# A helical minibinder against Bsl3606

A lone aspartate stands out on one face of Bsl3606, a protein from Bradyrhizobium. It projects from a helix and is the only acidic residue in a site otherwise made of arginines, a lysine, small or polar residues and hydrophobic side chains. A 75-residue minibinder is fitted to this surface. All structures and binding outcomes described here are computed predictions, and none comes from an assay.

Target sequence: MQNMARNRFEKVSEVQPDAITLLLKRDNDGASGSIVLPAAASRGRLTTDQISAQLPAQDAFRGAIRLANDVKLALVVCDPDGVWKSEWGDLYQPID

Starting binder: SNLSEDEMADILIDIFFEVAEKAKGNAELFERLMKEKLRDEEIREMARKGYGLSAKEMVDRMTDYYKLFVKNASQ

This is the structural model for those sequences.
């Protein structure tokens, strides 16, 4: 049963200072991603955002969800190459 | 205890970054220090109640996060 949750994620154009950002990219060899942990999550102990190693895109997505849940931050997605898969949930852009 | 799930998470998050600060990029030291923190019964109870994790599972998850983001000291 994989068609369960109404998971919805905001699409962003760049890393956000108040959320976990999943950075997705595509190249000739496949889809990958990295996870950005914002400095603000460290409660002043770290001064710079932390960027993970590149992971296969599905691993990065799963890791980003887990991290966002664990640190109680929203997960936002930067996906300029169209890597996002519909089975991961809905990806939306806010309308101003 | 009267701690909410959010308050337990906040405490564990602060512990993560406290240990991360002390570990100075050394994942083996991070794991050792985190194991020491999780020997405290109250902290173990927060891991179990707030995240549904045993002490070992919490240490492993936090150490995995640390490894994801920290470059080795020999970078």
């Amino acid at each position: 049963m994989q068609n369960m949750a109404r998971n919805r994620f905001e699409k962003v154009s760049e890393v956000q200072p108040d959320a976990i950002t999943l950075l997705l990219k595509r190249d000739n060899d496949g889809a990958s991603g990295s996870i950005v942990l914002p400095a603000a999550a460290s409660r002043g102990r770290l001064t710079t955002d932390q960027i993970s190693a590149q992971l296969p895109a599905q691993d990065a997505f799963r890791g980003a969800i887990r991290l966002a849940n664990d640190v109680k931050l929203a997960l936002v997605v930067c996906d300029p190459d169209g890597v996002w898969k519909s089975e991961w949930g809905d990806l939306y852009q806010p309308i101003d | 205890s009267n701690l909410s799930e959010d308050e337990m998470a906040d405490i564990l998050i602060d512990i993560f970054f406290e240990v991360a600060e002390k570990a100075k990029g050394n994942a083996e030291l991070f794991e050792r220090l985190m194991k020491e923190k999780l020997r405290d019964e109250e902290i173990r109870e927060m891991a179990r109640k707030g995240y549904g994790l045993s002490a070992k599972e919490m240490v492993d998850r936090m150490t995995d996060y640390y490894k994801l983001f920290v470059k080795n000291a020999s970078q």

The binder's first helix lies against the target's R43, R45, L46, V71 and K72. Its third helix offers Y51 to the aspartate, D70, which R61 and Y65 of the fourth helix also reach. Farther along that helix, L68 and F69 meet the region around the target's S52. Each trial makes one or more swaps in the current lead, the best design so far, and is compared with it.

## Trial 1: L to G at position 68

This swap is computed to be unfavorable, and the starting design remains the current lead. On the fourth helix, L68 rests against the target's S52 and L55. Glycine keeps the backbone hydrogen bond to target A53 but has no side chain to pack, and the binder's F69 also loses target I35. Lost packing and glycine's poor helix propensity are plausible causes.

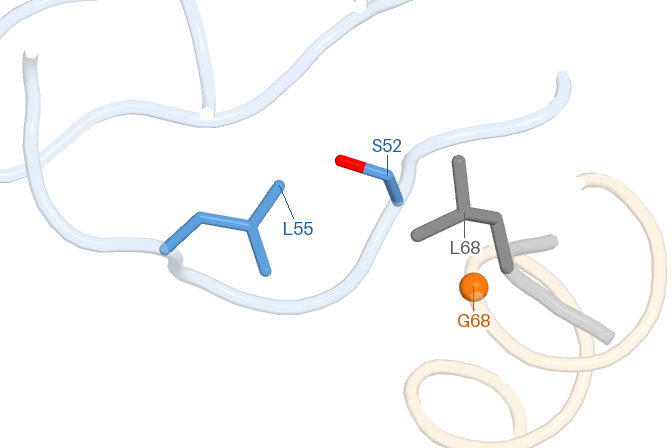
L to G at position 68 beside target S52 and L55, with the old side chain in gray, the new residue in orange and the target's residues in blue. Only one of the repeated predictions is pictured each time, with dashes for its possible hydrogen bonds; the discussion ignores those that don't recur across predictions.

## Trial 2: F to L at position 17, R to L at position 61

Together these swaps are predicted to diminish binding sharply, and both are dropped. In the current lead, F17 spreads across the target's L37, A41, S42, R45 and L46, while R61 forms a salt bridge with target D70, which leucine cannot do. The variant has no reliable placement, so its contacts cannot show which change matters.

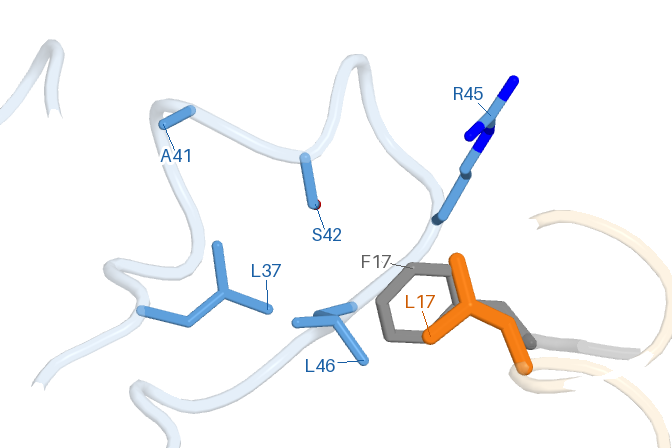
F to L at position 17, with target L37, A41, S42, R45 and L46.

## Trial 3: F to L at position 17, E to Q at position 21

This pair is expected to help, and the variant becomes the current lead. L17 touches only L46 of the target, and Q21 gives up the glutamate's salt bridge to target R45. Earlier on the first helix, however, E5 gains target K72 and D6 gains a backbone hydrogen bond with target R43. The helix may sit better overall, though neither swap can be credited alone. Since leucine is acceptable at 17 here, suspicion for the previous result falls on position 61.

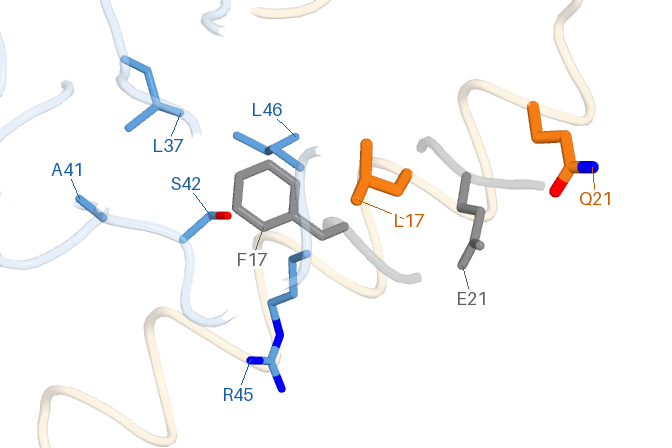
F to L at position 17 and E to Q at position 21, with target L37, A41, S42, R45 and L46.

## Trial 4: M to Q at position 8

Glutamine is predicted to boost binding and is carried into the current lead. M8, on the first helix, has no lasting contact with the target, and Q8 only grazes target K72. A polar side chain may suit this peripheral position, but so faint a contact does not explain the gain.

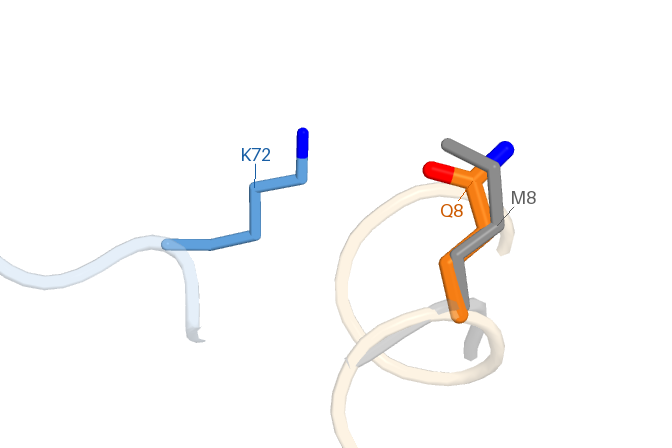
M to Q at position 8, with target K72.

## Trial 5: E to D at position 5, A to V at position 9, K to R at position 71

The three swaps are predicted to be tolerated, with no clear gain, so the current lead stands. D5 still lies against target K72, V9 covers target V71 and K72 as alanine does, and the binder's loop residue 71 stays out of contact. A few neighboring contacts fade, but these conservative changes largely preserve the local chemistry.

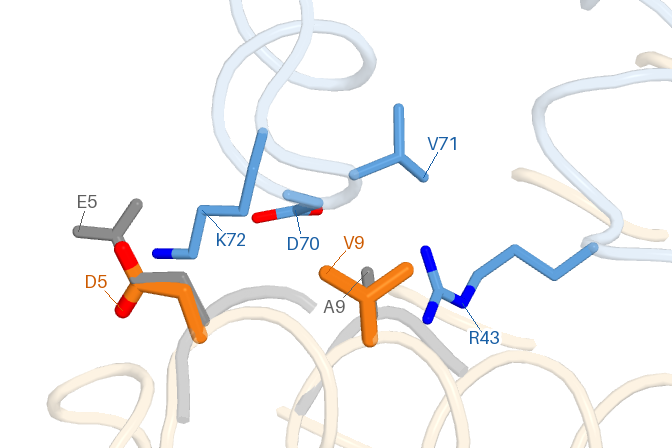
A to V at position 9 and E to D at position 5, with target R43, D70, V71 and K72.

## Trial 6: Y to N at position 65

Asparagine here is computed to be strongly unfavorable and is not kept. Y65 packs against the target's L67 and D70 and hydrogen bonds to D70 and the backbone of R66 and L67. N65 retains the L67 packing and the D70 bond but loses the rest, and the binder's E5 and D6 lose contacts too. In this setting, the smaller side chain appears unable to replace the ring and its long reach.

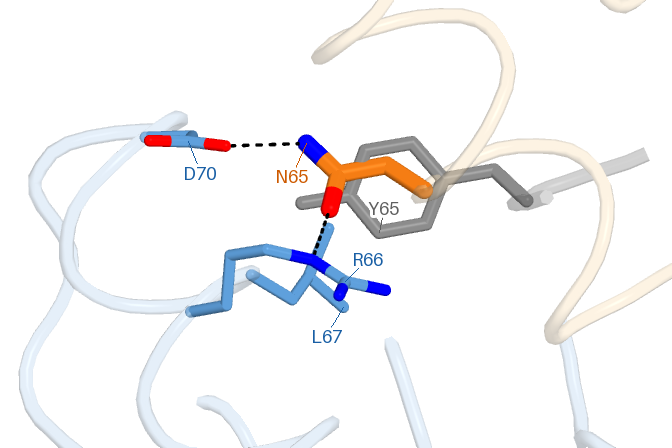
Y to N at position 65, with target R66, L67 and D70.

## Trial 7: Y to H at position 51, R to F at position 61

The combination is expected to hurt badly, leaving the current lead in place. Y51 hydrogen bonds to the backbone of target D70 and lies against D70 and K72, while R61 pairs with the D70 carboxylate. Histidine is shorter than tyrosine and phenylalanine is uncharged, so both contacts with the aspartate are at risk. No dependable complex emerges to separate the effects.

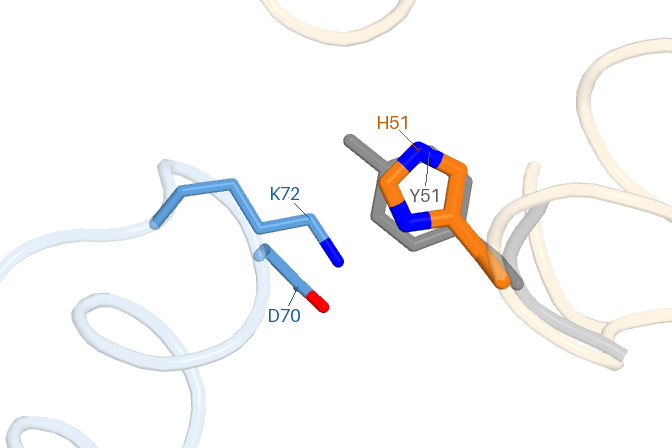
Y to H at position 51, overlaid on the earlier design's pose, with target D70 and K72.

## Trial 8: S to N at position 1, A to K at position 9

These swaps are predicted to be very damaging, and neither is retained. Position 1 makes no steady contact in either form. A9 fits against the target's V71 and K72, whereas K9 merely brushes K72, and the binder's E5 and D6 lose their hold on target K72 and R43. A long cationic side chain may fit poorly in this arrangement, though it is not tested alone.

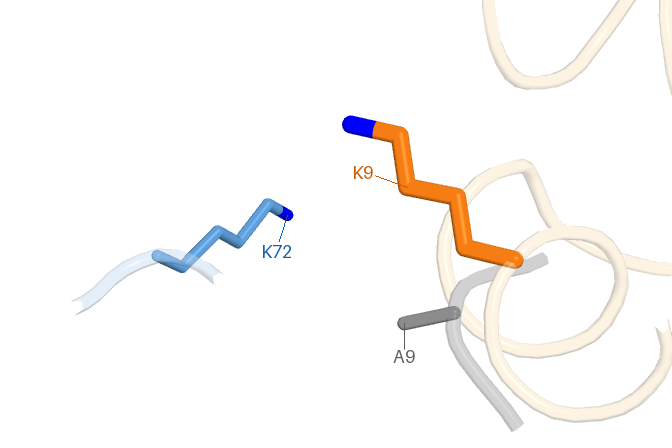
A to K at position 9 beside target K72, with the old binder overlaid on the new pose.

## Trial 9: R to M at position 61, L to A at position 68

Predicted binding is greatly diminished by this pair, so the current lead is unchanged. Methionine approaches arginine's length but cannot form its salt bridge with target D70. Alanine removes most of the side chain that meets target S52 and L55. The binder's position becomes uncertain, and either loss could contribute.

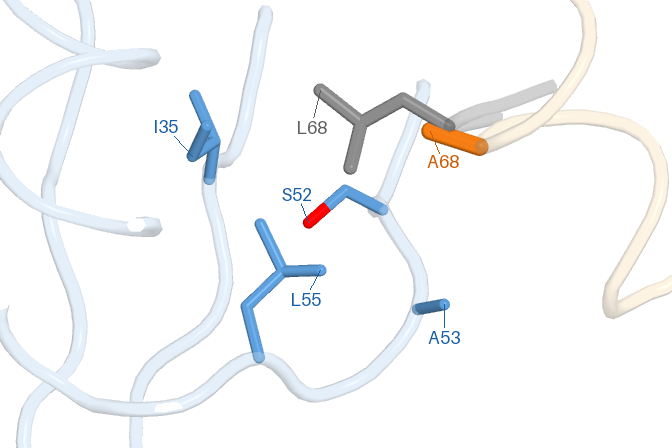
L to A at position 68, overlaid on the earlier design's pose, with target I35, S52, A53 and L55.

## Trial 10: D to E at position 6, D to P at position 10, F to Y at position 69

This set is computed to be highly unfavorable and is discarded. In the current lead, D6 pairs with target R43, D10 with target R43 and R45, and F69 nestles among the target's I35, Q50, I51, S52 and L67. Glutamate preserves the charge, but proline removes one and tends to break helices, while tyrosine adds a hydroxyl in fairly hydrophobic surroundings. Without a credible pose, these remain possible explanations only.

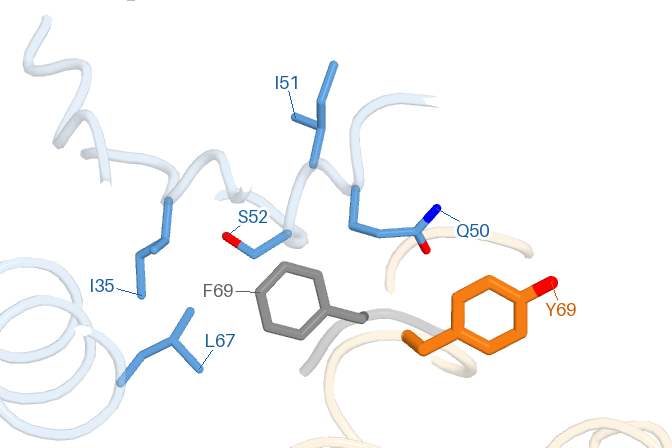
F to Y at position 69, overlaid on the earlier design's pose, with target I35, Q50, I51, S52 and L67.

## Trial 11: R to F at position 61

On its own, this swap is predicted to be severely damaging, and the current lead keeps its arginine. The variant again has no well-defined placement, so this change suffices to account for trial 7. Although R61 lies near the like-charged R66 of the target, its salt bridge to target D70 seems to outweigh that repulsion, consistent with the leucine and methionine variants.

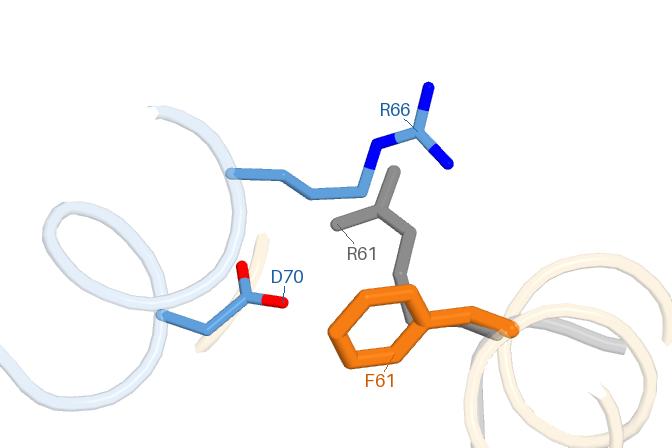
R to F at position 61, overlaid on the earlier design's pose, with target R66 and D70.

## Trial 12: Q to K at position 8, L to I at position 17, K to L at position 71

The net effect is computed to be neutral, and the swaps are not adopted. K8 skims target K72 as glutamine does, I17 keeps leucine's packing on target R45 and L46, and the binder's position 71 remains free of steady contacts. The binder's E5 gains a salt bridge to target K72 without evident benefit. Either aliphatic isomer seems to serve at 17.

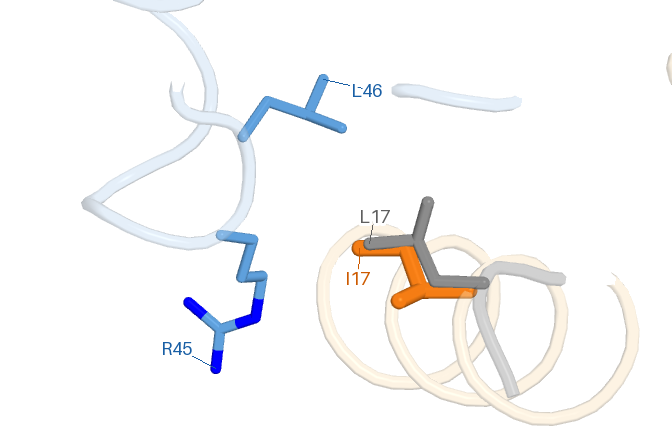
L to I at position 17, with target R45 and L46.

## Trial 13: A to K at position 9, A to I at position 20, Y to N at position 65

This combination is predicted to be advantageous and becomes the current lead. The binder shifts on the target. Where A20 has no steady contact, I20 reaches the target's L46 and Q50. K9 lies against target K72, which gains salt bridges from the binder's D6 and D10. N65 hydrogen bonds to target R66 and D70 while still touching L67.

Both K9 and N65 appear in earlier variants that fare much worse, so their effects seem to depend on context. The added hydrophobic contact of I20 may support a pose that accommodates them, but no variant isolates it.

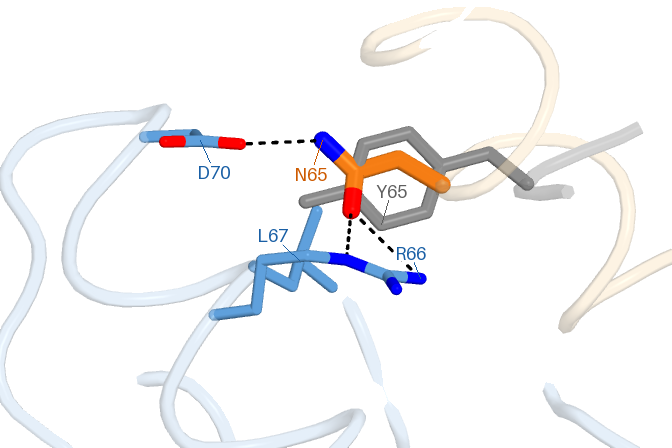
Y to N at position 65, with target R66, L67 and D70.

## Trial 14: D to Y at position 10

Tyrosine is expected to hurt considerably, and the aspartate stays. D10 forms salt bridges with the target's R43 and K72, whereas Y10 only leans on R43. The binder moves, D6 loses its bridge to target K72, I20 leaves target L46, and K9 ends up near the like charge of K72. The acid probably helps hold the first helix between these basic residues.

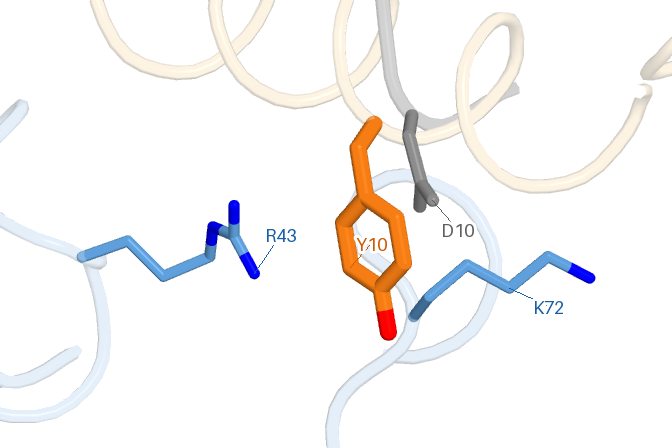
D to Y at position 10, with target R43 and K72.

## Trial 15: I to Y at position 13, E to S at position 18, R to D at position 61

A steep drop in binding is predicted, and the current lead holds. I13 packs against the target's R43, V71 and K72, while Y13 keeps V71 and reaches toward L73 and the backbone of A41. S18 packs on target R45, which glutamate hardly touches. D61 replaces the salt bridge to target D70 with a meeting of negative charges. That repulsion is a likely liability, but the swaps are not separated here.

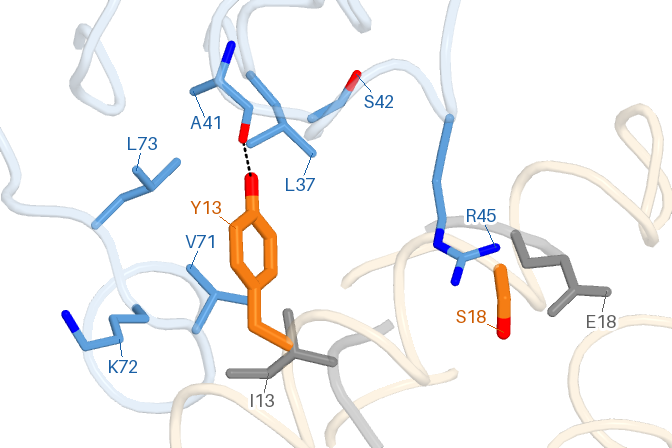
I to Y at position 13 and E to S at position 18, with target L37, A41, S42, R45, V71, K72 and L73.

## Trial 16: I to L at position 13, N to Q at position 65

These two swaps are computed to be strongly unfavorable and are set aside. No trustworthy pose remains, although both changes are conservative. Leucine branches differently from the isoleucine lodged among target R43, V71 and K72, and glutamine extends the amide that bonds to target R66 and D70. One or both positions may require precise geometry.

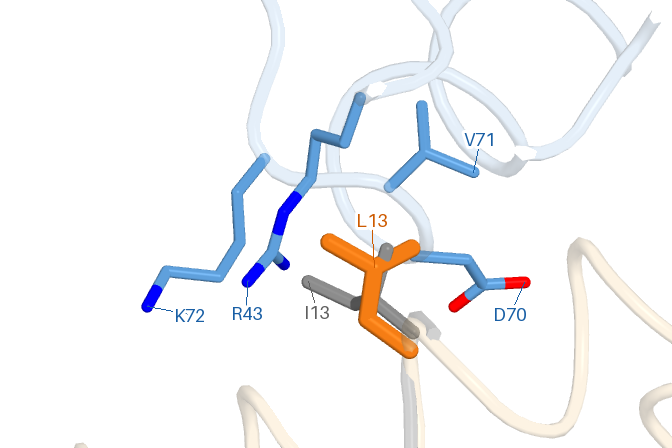
I to L at position 13, with target R43, D70, V71 and K72.

## Trial 17: I to Y at position 13

Alone, this swap is predicted to diminish binding greatly, so isoleucine is retained. Y13 hydrogen bonds to the backbone of target A41 and packs on target R43, V71 and L73, but no longer on K72. The binder's K9 also loses target K72, and D14 loses its salt bridge to target R43. The large ring seems to disturb its neighbors at a cost its new hydrogen bond cannot repay, which may also explain much of trial 15.

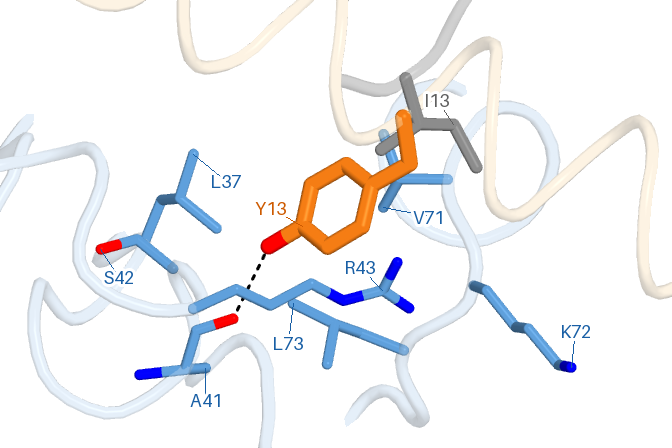
I to Y at position 13, with target L37, A41, S42, R43, V71, K72 and L73.

## The final design

The best design is that of trial 13, which is predicted to bind far better than the start and has a confidently modelled interface. It carries M to Q at position 8, A to K at position 9, F to L at position 17, A to I at position 20, E to Q at position 21 and Y to N at position 65.

Final binder: SNLSEDEQKDILIDIFLEVIQKAKGNAELFERLMKEKLRDEEIREMARKGYGLSAKEMVDRMTDNYKLFVKNASQ

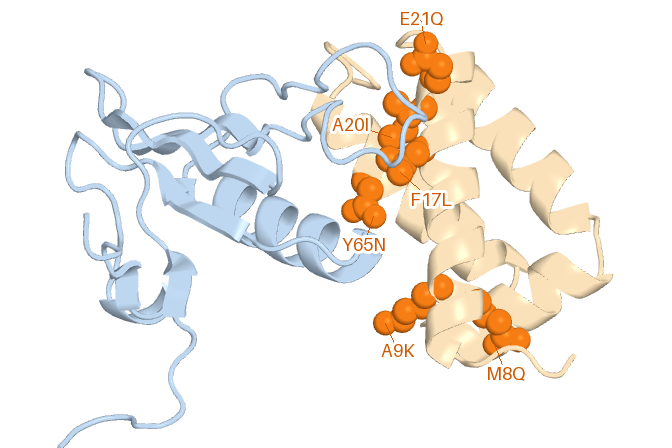
The whole final complex, with the target in pale blue, the binder in pale orange and side chains that differ from the start as orange spheres.

## What this target wants from a binder

Around the target's D70, the predictions favor arginine at binder position 61, accompanied by hydrogen bonds from Y51 and residue 65. Tyrosine is preferred at 65 in the earlier pose, and asparagine succeeds only together with K9 and I20.

Along the first helix, they favor acids facing the target's R43, R45 and K72. D10 has the clearest support, with D6 and D14 adding salt bridges. Isoleucine suits position 13 against target V71, and aliphatic side chains at 17 and 20 cover target R45, L46 and Q50. Glutamine is favored at peripheral position 8, and in the final pose Q21 hydrogen bonds to target T47. On the fourth helix, L68 and F69 supply hydrophobic packing around target I35, although F69 is never varied alone.

The predictions argue against hydrophobic or acidic replacements at 61, loss of the acid at 10, a bulky ring at 13 and removal of the side chain at 68. They also caution against moving a swap between designs on the assumption that its effect will stay the same.